The starting design was a 124-residue nanobody (VHH) directed at a permuted papain-like amidase of the YaeF/YiiX (C92) family from Chitinibacteraceae. All structures and outcomes here were model predictions, and experiments might show different effects on binding.

Target sequence: MEGQVKRLSVKAGAAALMACACFLLYSVWTSRDDPSAEGALYQAIQQNSLPNGALIFRRGKGTEAGAVVIAERNGLWSHVGLIASGPHGVTVIHAVPAEEEGKPDVVKEDSLEYFLAKERATNAAVMRVKGVGEKEAETVVKAARRMIGMPFGIHPDAADAKGEIYCTTLVETAWKTAGIALTNQRDIINMPFVGGAYLLPDTLAASELLVPVSSKHTME

Starting nanobody: QVQLQESGGGLEQAGDSLRLSCAASGLTVKYYSMGWFRQAPGKEREFVAYISATSRYIYYTNSVKGRFTISRDNAKNTVYLQMNSLKPEDTAVYYCARVIGIPSGSGIPGAYYWGQGTQVTVSS

Residues are numbered sequentially along each chain, without an antibody scheme. The nanobody sat mainly on target loops. In CDR1, Tyr31 and Tyr32 lay against target Pro104. In CDR2, Ser52, Ala53 and Thr54 hydrogen-bonded to target Glu164, while Tyr50 and Tyr57 rested on target His155. In CDR3, Arg98 formed a salt bridge with target Asp105, and Ile102 met a hydrophobic patch of target Val69, Ile154, Val194 and Tyr198.

## Round 1: Y31D

The CDR1 swap Y31D was far inferior to the start by the score. Tyr31 had packed against target Pro104, whereas the variant had no reliable pose. Aromatic rings pair well with proline, and a small, charged aspartate probably could not supply that surface.

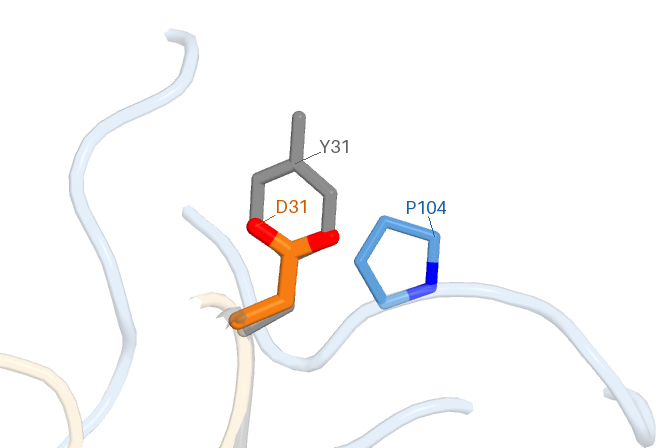
Y31D beside target Pro104, with the old side chain gray, the new one orange and the target blue. Only one of the repeated predictions is pictured each time, with dashes for its possible hydrogen bonds; the text goes by what most predictions agree on, which may be fewer bonds.

## Round 2: Y59D

In CDR2, Y59D was predicted to be very harmful. The tyrosine had leaned on target Val194, and the variant could not be placed with confidence. Burying a carboxylate beside valine is costly, which may explain the result.

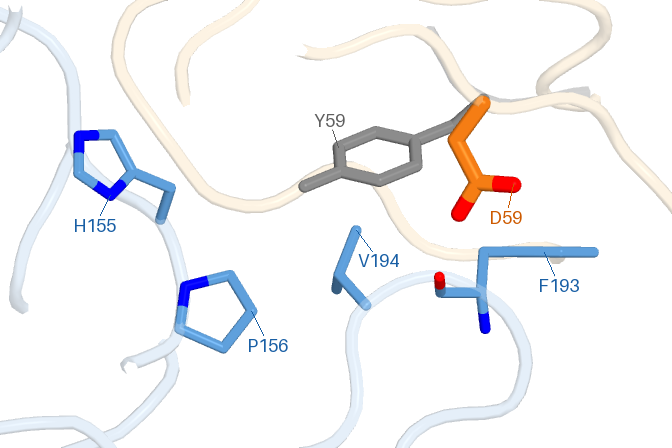
Y59D with target His155, Pro156, Phe193 and Val194.

## Round 3: Y59M

Y59M, at the same position, was inferior by the score. Methionine touched target Phe193 instead of Val194. Nearby, binder Arg56 traded its hydrogen bond to the target Lys162 backbone for a salt bridge with Asp160. A flexible nonpolar chain apparently did not fully replace the ring.

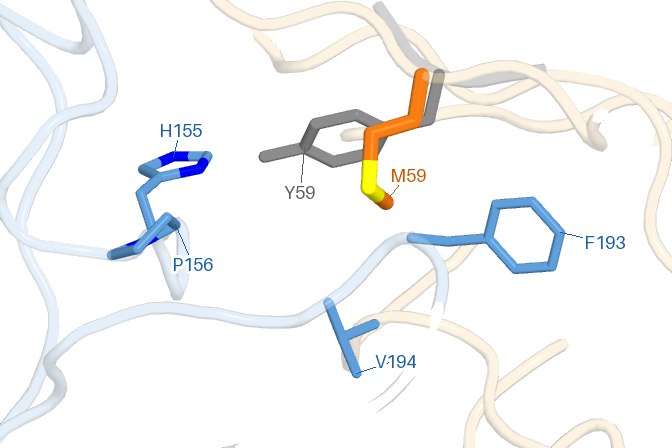
Y59M with target His155, Pro156, Phe193 and Val194.

## Round 4: T54R, Y57L and P103M

Together, T54R and Y57L in CDR2 and P103M in CDR3 were far inferior by the score. Thr54 had hydrogen-bonded to target Glu164, Tyr57 had covered target His155 and Glu164, and Pro103 had grazed target Val194. No dependable pose emerged, and no single swap could be blamed.

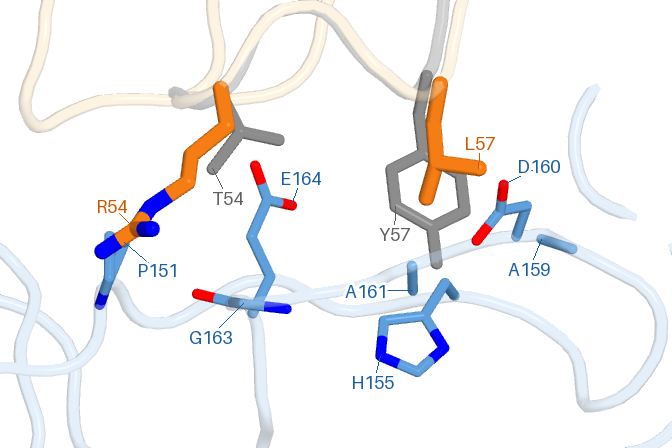
T54R and Y57L near target His155, Ala161 and Glu164.

## Round 5: T54H, R56Q and I100M

Great harm was predicted for T54H and R56Q in CDR2 with I100M in CDR3. The original residues had engaged target Glu164, Lys162, and Ala67 with Pro97, respectively. Several parts of the interface changed at once, and the variant's placement was too uncertain to interpret.

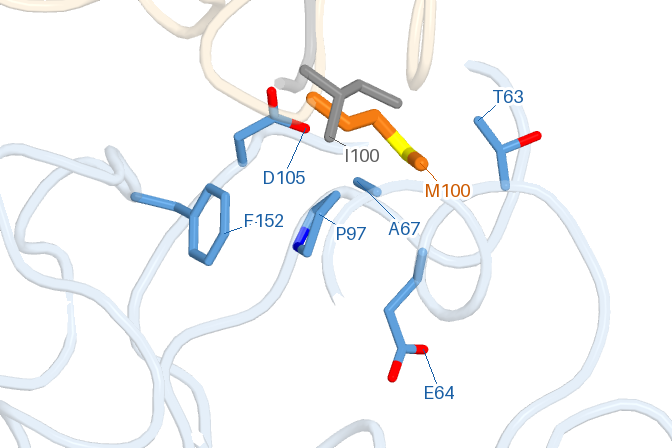
I100M near target Thr63, Ala67 and Pro97.

## Round 6: T54K

On its own, T54K was predicted to be very harmful. Binder Thr54 had held target Glu164 through both backbone and hydroxyl, and the variant lacked a credible pose. Although lysine complements glutamate in charge, this site probably depended on close hydrogen-bond geometry, a reading consistent with the arginine and histidine variants.

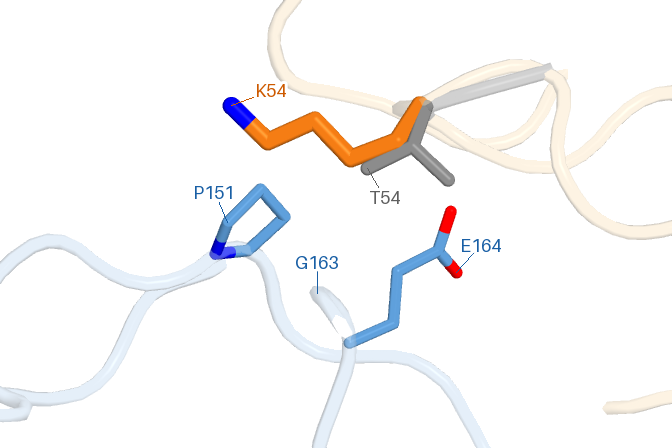
T54K laid onto the earlier design's pose, beside target Pro151, Gly163 and Glu164.

## Round 7: G26T, Y32R and I102W

Combining G26T and Y32R in CDR1 with I102W in CDR3 gave a design far inferior by the score. Gly26 had only brushed target Gly102, but Tyr32 had hydrogen-bonded to the target Lys103 backbone, and Ile102 had occupied the hydrophobic patch. Losing the tyrosine or crowding the patch could have mattered, though no trustworthy pose showed either.

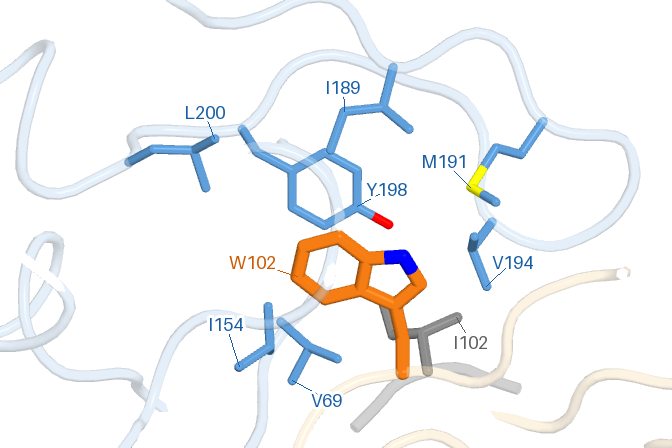
I102W among target Val69, Ile154, Val194 and Tyr198.

## Round 8: S52K

The CDR2 swap S52K was predicted to be strongly harmful. Serine had hydrogen-bonded to target Glu164, and the lysine variant could not be reliably positioned. As at binder position 54, a long cation seemed a poor substitute for a compact hydroxyl.

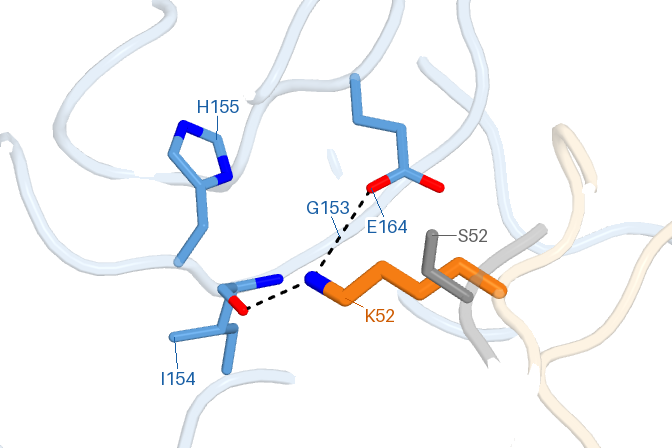
S52K beside target Gly153, Ile154, His155 and Glu164.

## Round 9: S52K and R56T

Pairing S52K with R56T was also far inferior by the score, so the start remained the running best. Binder Arg56 had lain along target Lys162 and bonded to its backbone. Removing it offset the added positive charge but restored no convincing pose.

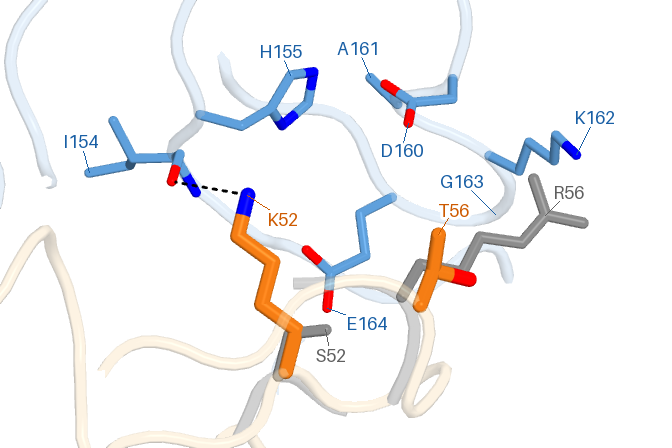
S52K and R56T near target His155, Asp160, Lys162 and Glu164.

## Round 10: Y57V

Y57V in CDR2 was far superior by the score and became the running best. Valine kept the contact with target His155 and packed against Ala161 in place of Glu164. Elsewhere, Arg56 gained a salt bridge to target Asp160, Tyr31 reached target Val106, and Tyr59 reached target Phe193. The shorter, branched side chain may have let the surfaces settle together.

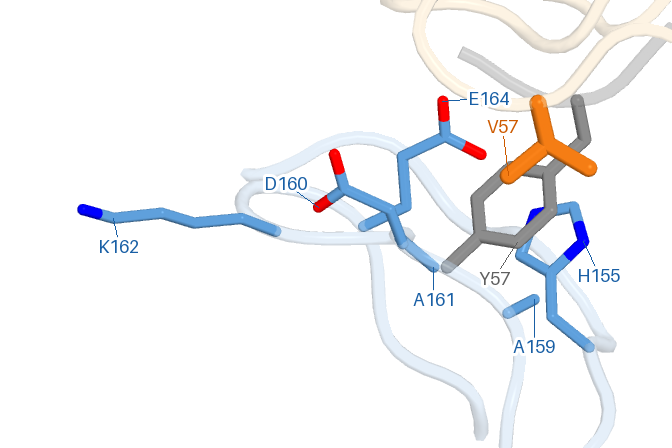
Y57V with target His155, Asp160, Ala161 and Glu164.

## Round 11: G26T, Y50S and R56H

G26T in CDR1, with Y50S and R56H in CDR2, was predicted to be harmful. Thr26 made no lasting contact, and Ser50 lost the tyrosine's packing on target His155. His56 still engaged target Lys162 but lacked the salt bridge to Asp160. The pose also shifted, and binder Ile100 left target Ala67. Any of these losses could have contributed.

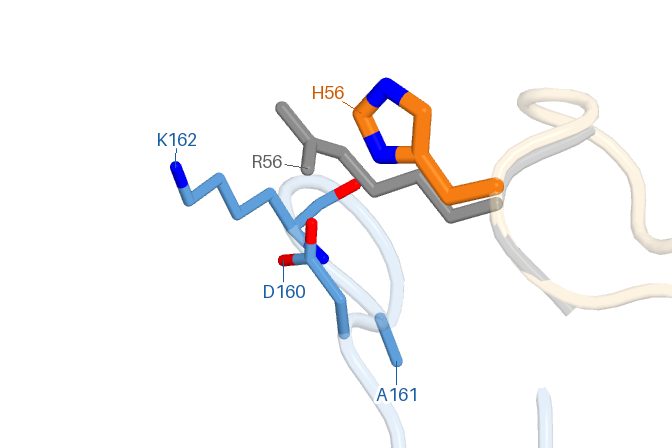
R56H near target Asp160, Ala161 and Lys162, with the old binder laid onto the new pose.

## Round 12: V57A

By the score, V57A was inferior to the running best. Alanine only skimmed target His155, Asp160 and Ala161, and the binder's contacts with target Val106 and Phe193 gained in round 10 disappeared. Valine seemed to offer a useful middle size between alanine and tyrosine.

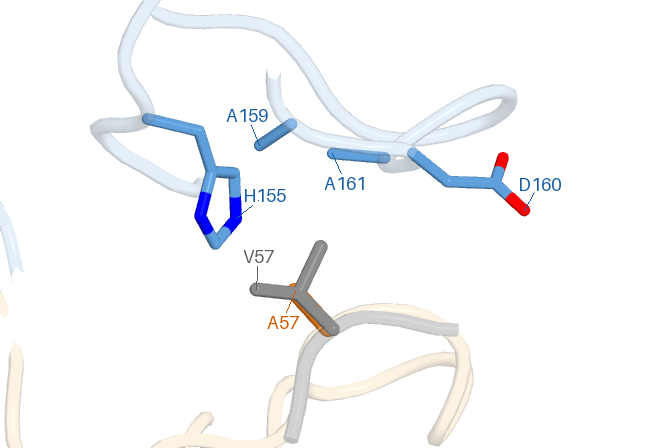
V57A beside target His155, Ala159, Asp160 and Ala161.

## Round 13: V57Y and I102L

The reversal V57Y, joined by I102L in CDR3, was predicted to be very harmful. Tyr57 still touched target His155 and Ala161, but Tyr31 and Tyr59 lost target Val106 and Phe193, respectively. Ile102, in the running best, had met target Ile70, Met191, Val194 and Tyr198; leucine kept the latter pair and added Ile154. Given round 10, the restored tyrosine was the likelier cause.

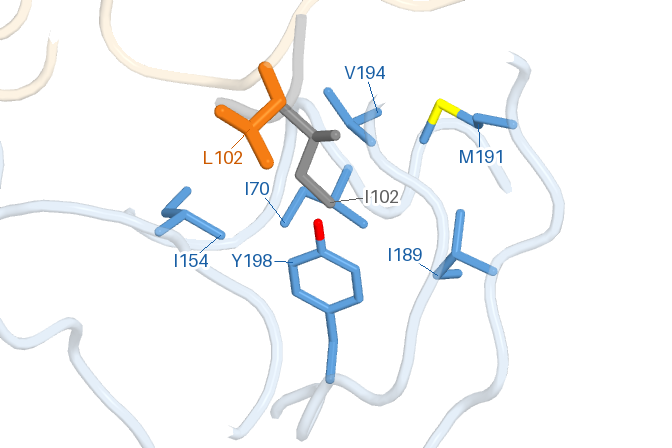
I102L among target Ile70, Ile154, Met191, Val194 and Tyr198.

## Round 14: Y32K and I100V

Y32K in CDR1 with I100V in CDR3 was far inferior by the score. Lys32 preserved the bond to the target Lys103 backbone and the contact with Asp105, but no longer covered Pro104. Val100 retained target Ala67 and Pro97. The contacts pointed toward the missing ring, although neither swap was tested alone.

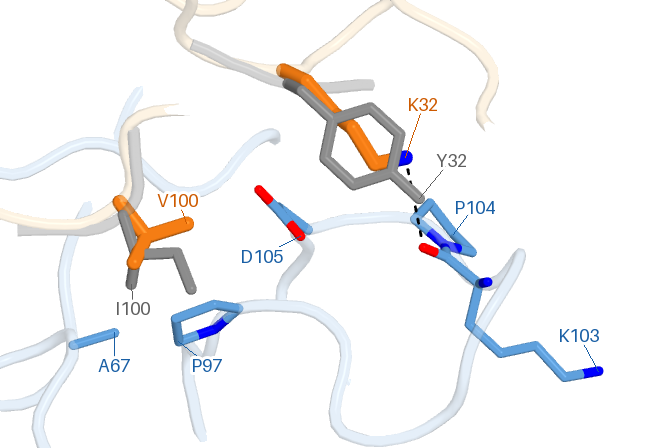
Y32K and I100V near target Ala67, Pro97, Lys103, Pro104 and Asp105, with the old binder laid onto the new pose.

## Round 15: Y31F, Y59W and I102L

Y31F, Y59W and I102L, one in each CDR, were jointly predicted to be helpful and entered the running best. Phe31 stayed on target Pro104 but lost Val106. Trp59 gave up target Phe193 and spanned His155, Pro156 and Val194, while Leu102 met target Ile154, Val194 and Tyr198. Tyr50 gained a hydrogen bond to target His155, and Ala53 lost its bond to target Glu164. The broader tryptophan ring plausibly helped, but its effect was not isolated.

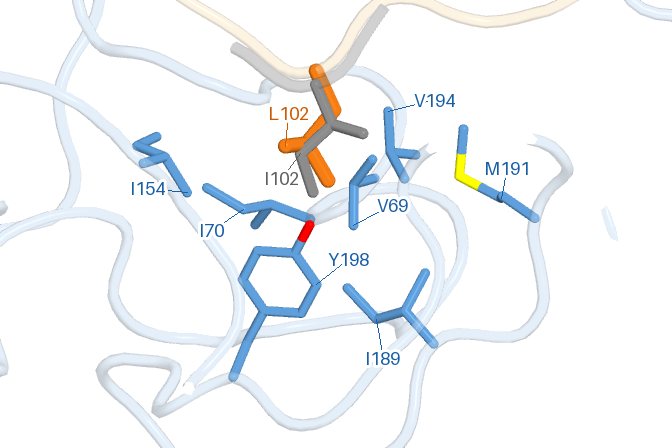
I102L with target Ile70, Ile154, Ile189, Val194 and Tyr198.

## Round 16: V29I and Y113N

Adding V29I in CDR1 and Y113N in CDR3 was superior by the score, and both swaps were carried forward. Tyr113 had lightly touched target Glu101, while neither Val29 nor the new residues made a persistent target contact. Binder Phe31 regained target Val106, but the contacts otherwise left the gain unexplained.

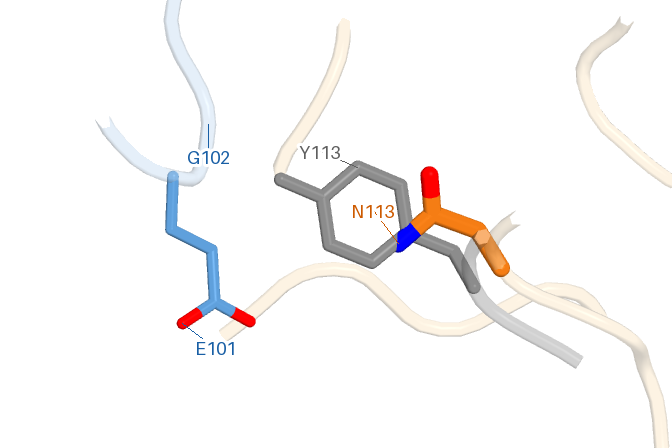
Y113N near target Glu101 and Gly102.

## Round 17: P109H

The CDR3 swap P109H was predicted to be harmless, about level with the running best, and was not kept. Neither proline nor histidine steadily touched the target, which probably explains the indifference.

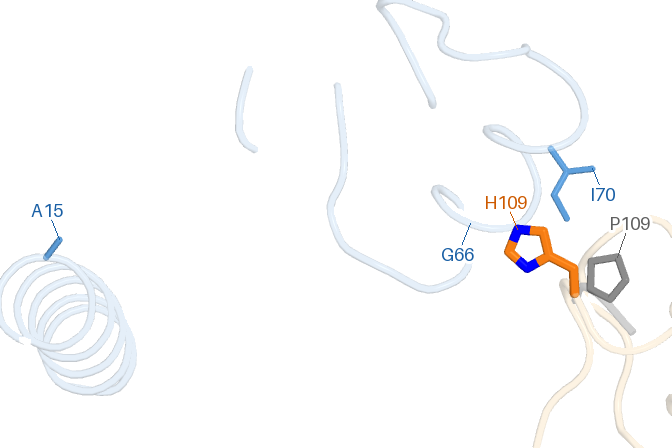
P109H with target Ala15, Gly66 and Ile70.

## The resulting design

The overall best came from round 16 and carried V29I, Y31F, Y57V, Y59W, I102L and Y113N. It was far superior to the start by the score, with a confidently predicted interface.

Final nanobody: QVQLQESGGGLEQAGDSLRLSCAASGLTIKFYSMGWFRQAPGKEREFVAYISATSRVIWYTNSVKGRFTISRDNAKNTVYLQMNSLKPEDTAVYYCARVIGLPSGSGIPGAYNWGQGTQVTVSS

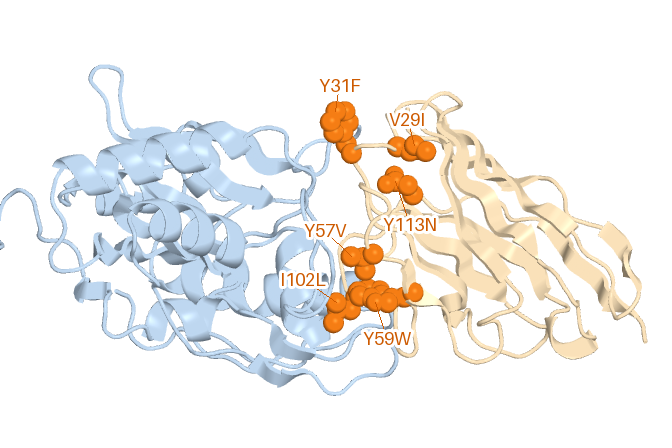
The final complex, with the target pale blue, the binder pale orange and side chains that differ from the start as orange spheres.

The predictions favored aromatic rings at binder positions 31 and 32 against target Pro104, and small hydroxyl residues at binder positions 52 and 54 around target Glu164. Beside target His155, they favored a compact valine at binder position 57, accompanied by Tyr50 and a large aromatic at 59. The best design also kept Arg56 and Arg98 paired with target Asp160 and Asp105, Ile100 on target Pro97, and an aliphatic residue at 102 against target Val194 and Tyr198.

The predictions disfavored aspartate at binder positions 31 and 59, methionine at 59, and either tyrosine or alanine in place of Val57. They also argued strongly against lysine at binder positions 52 and 54, despite the opposite charge of target Glu164.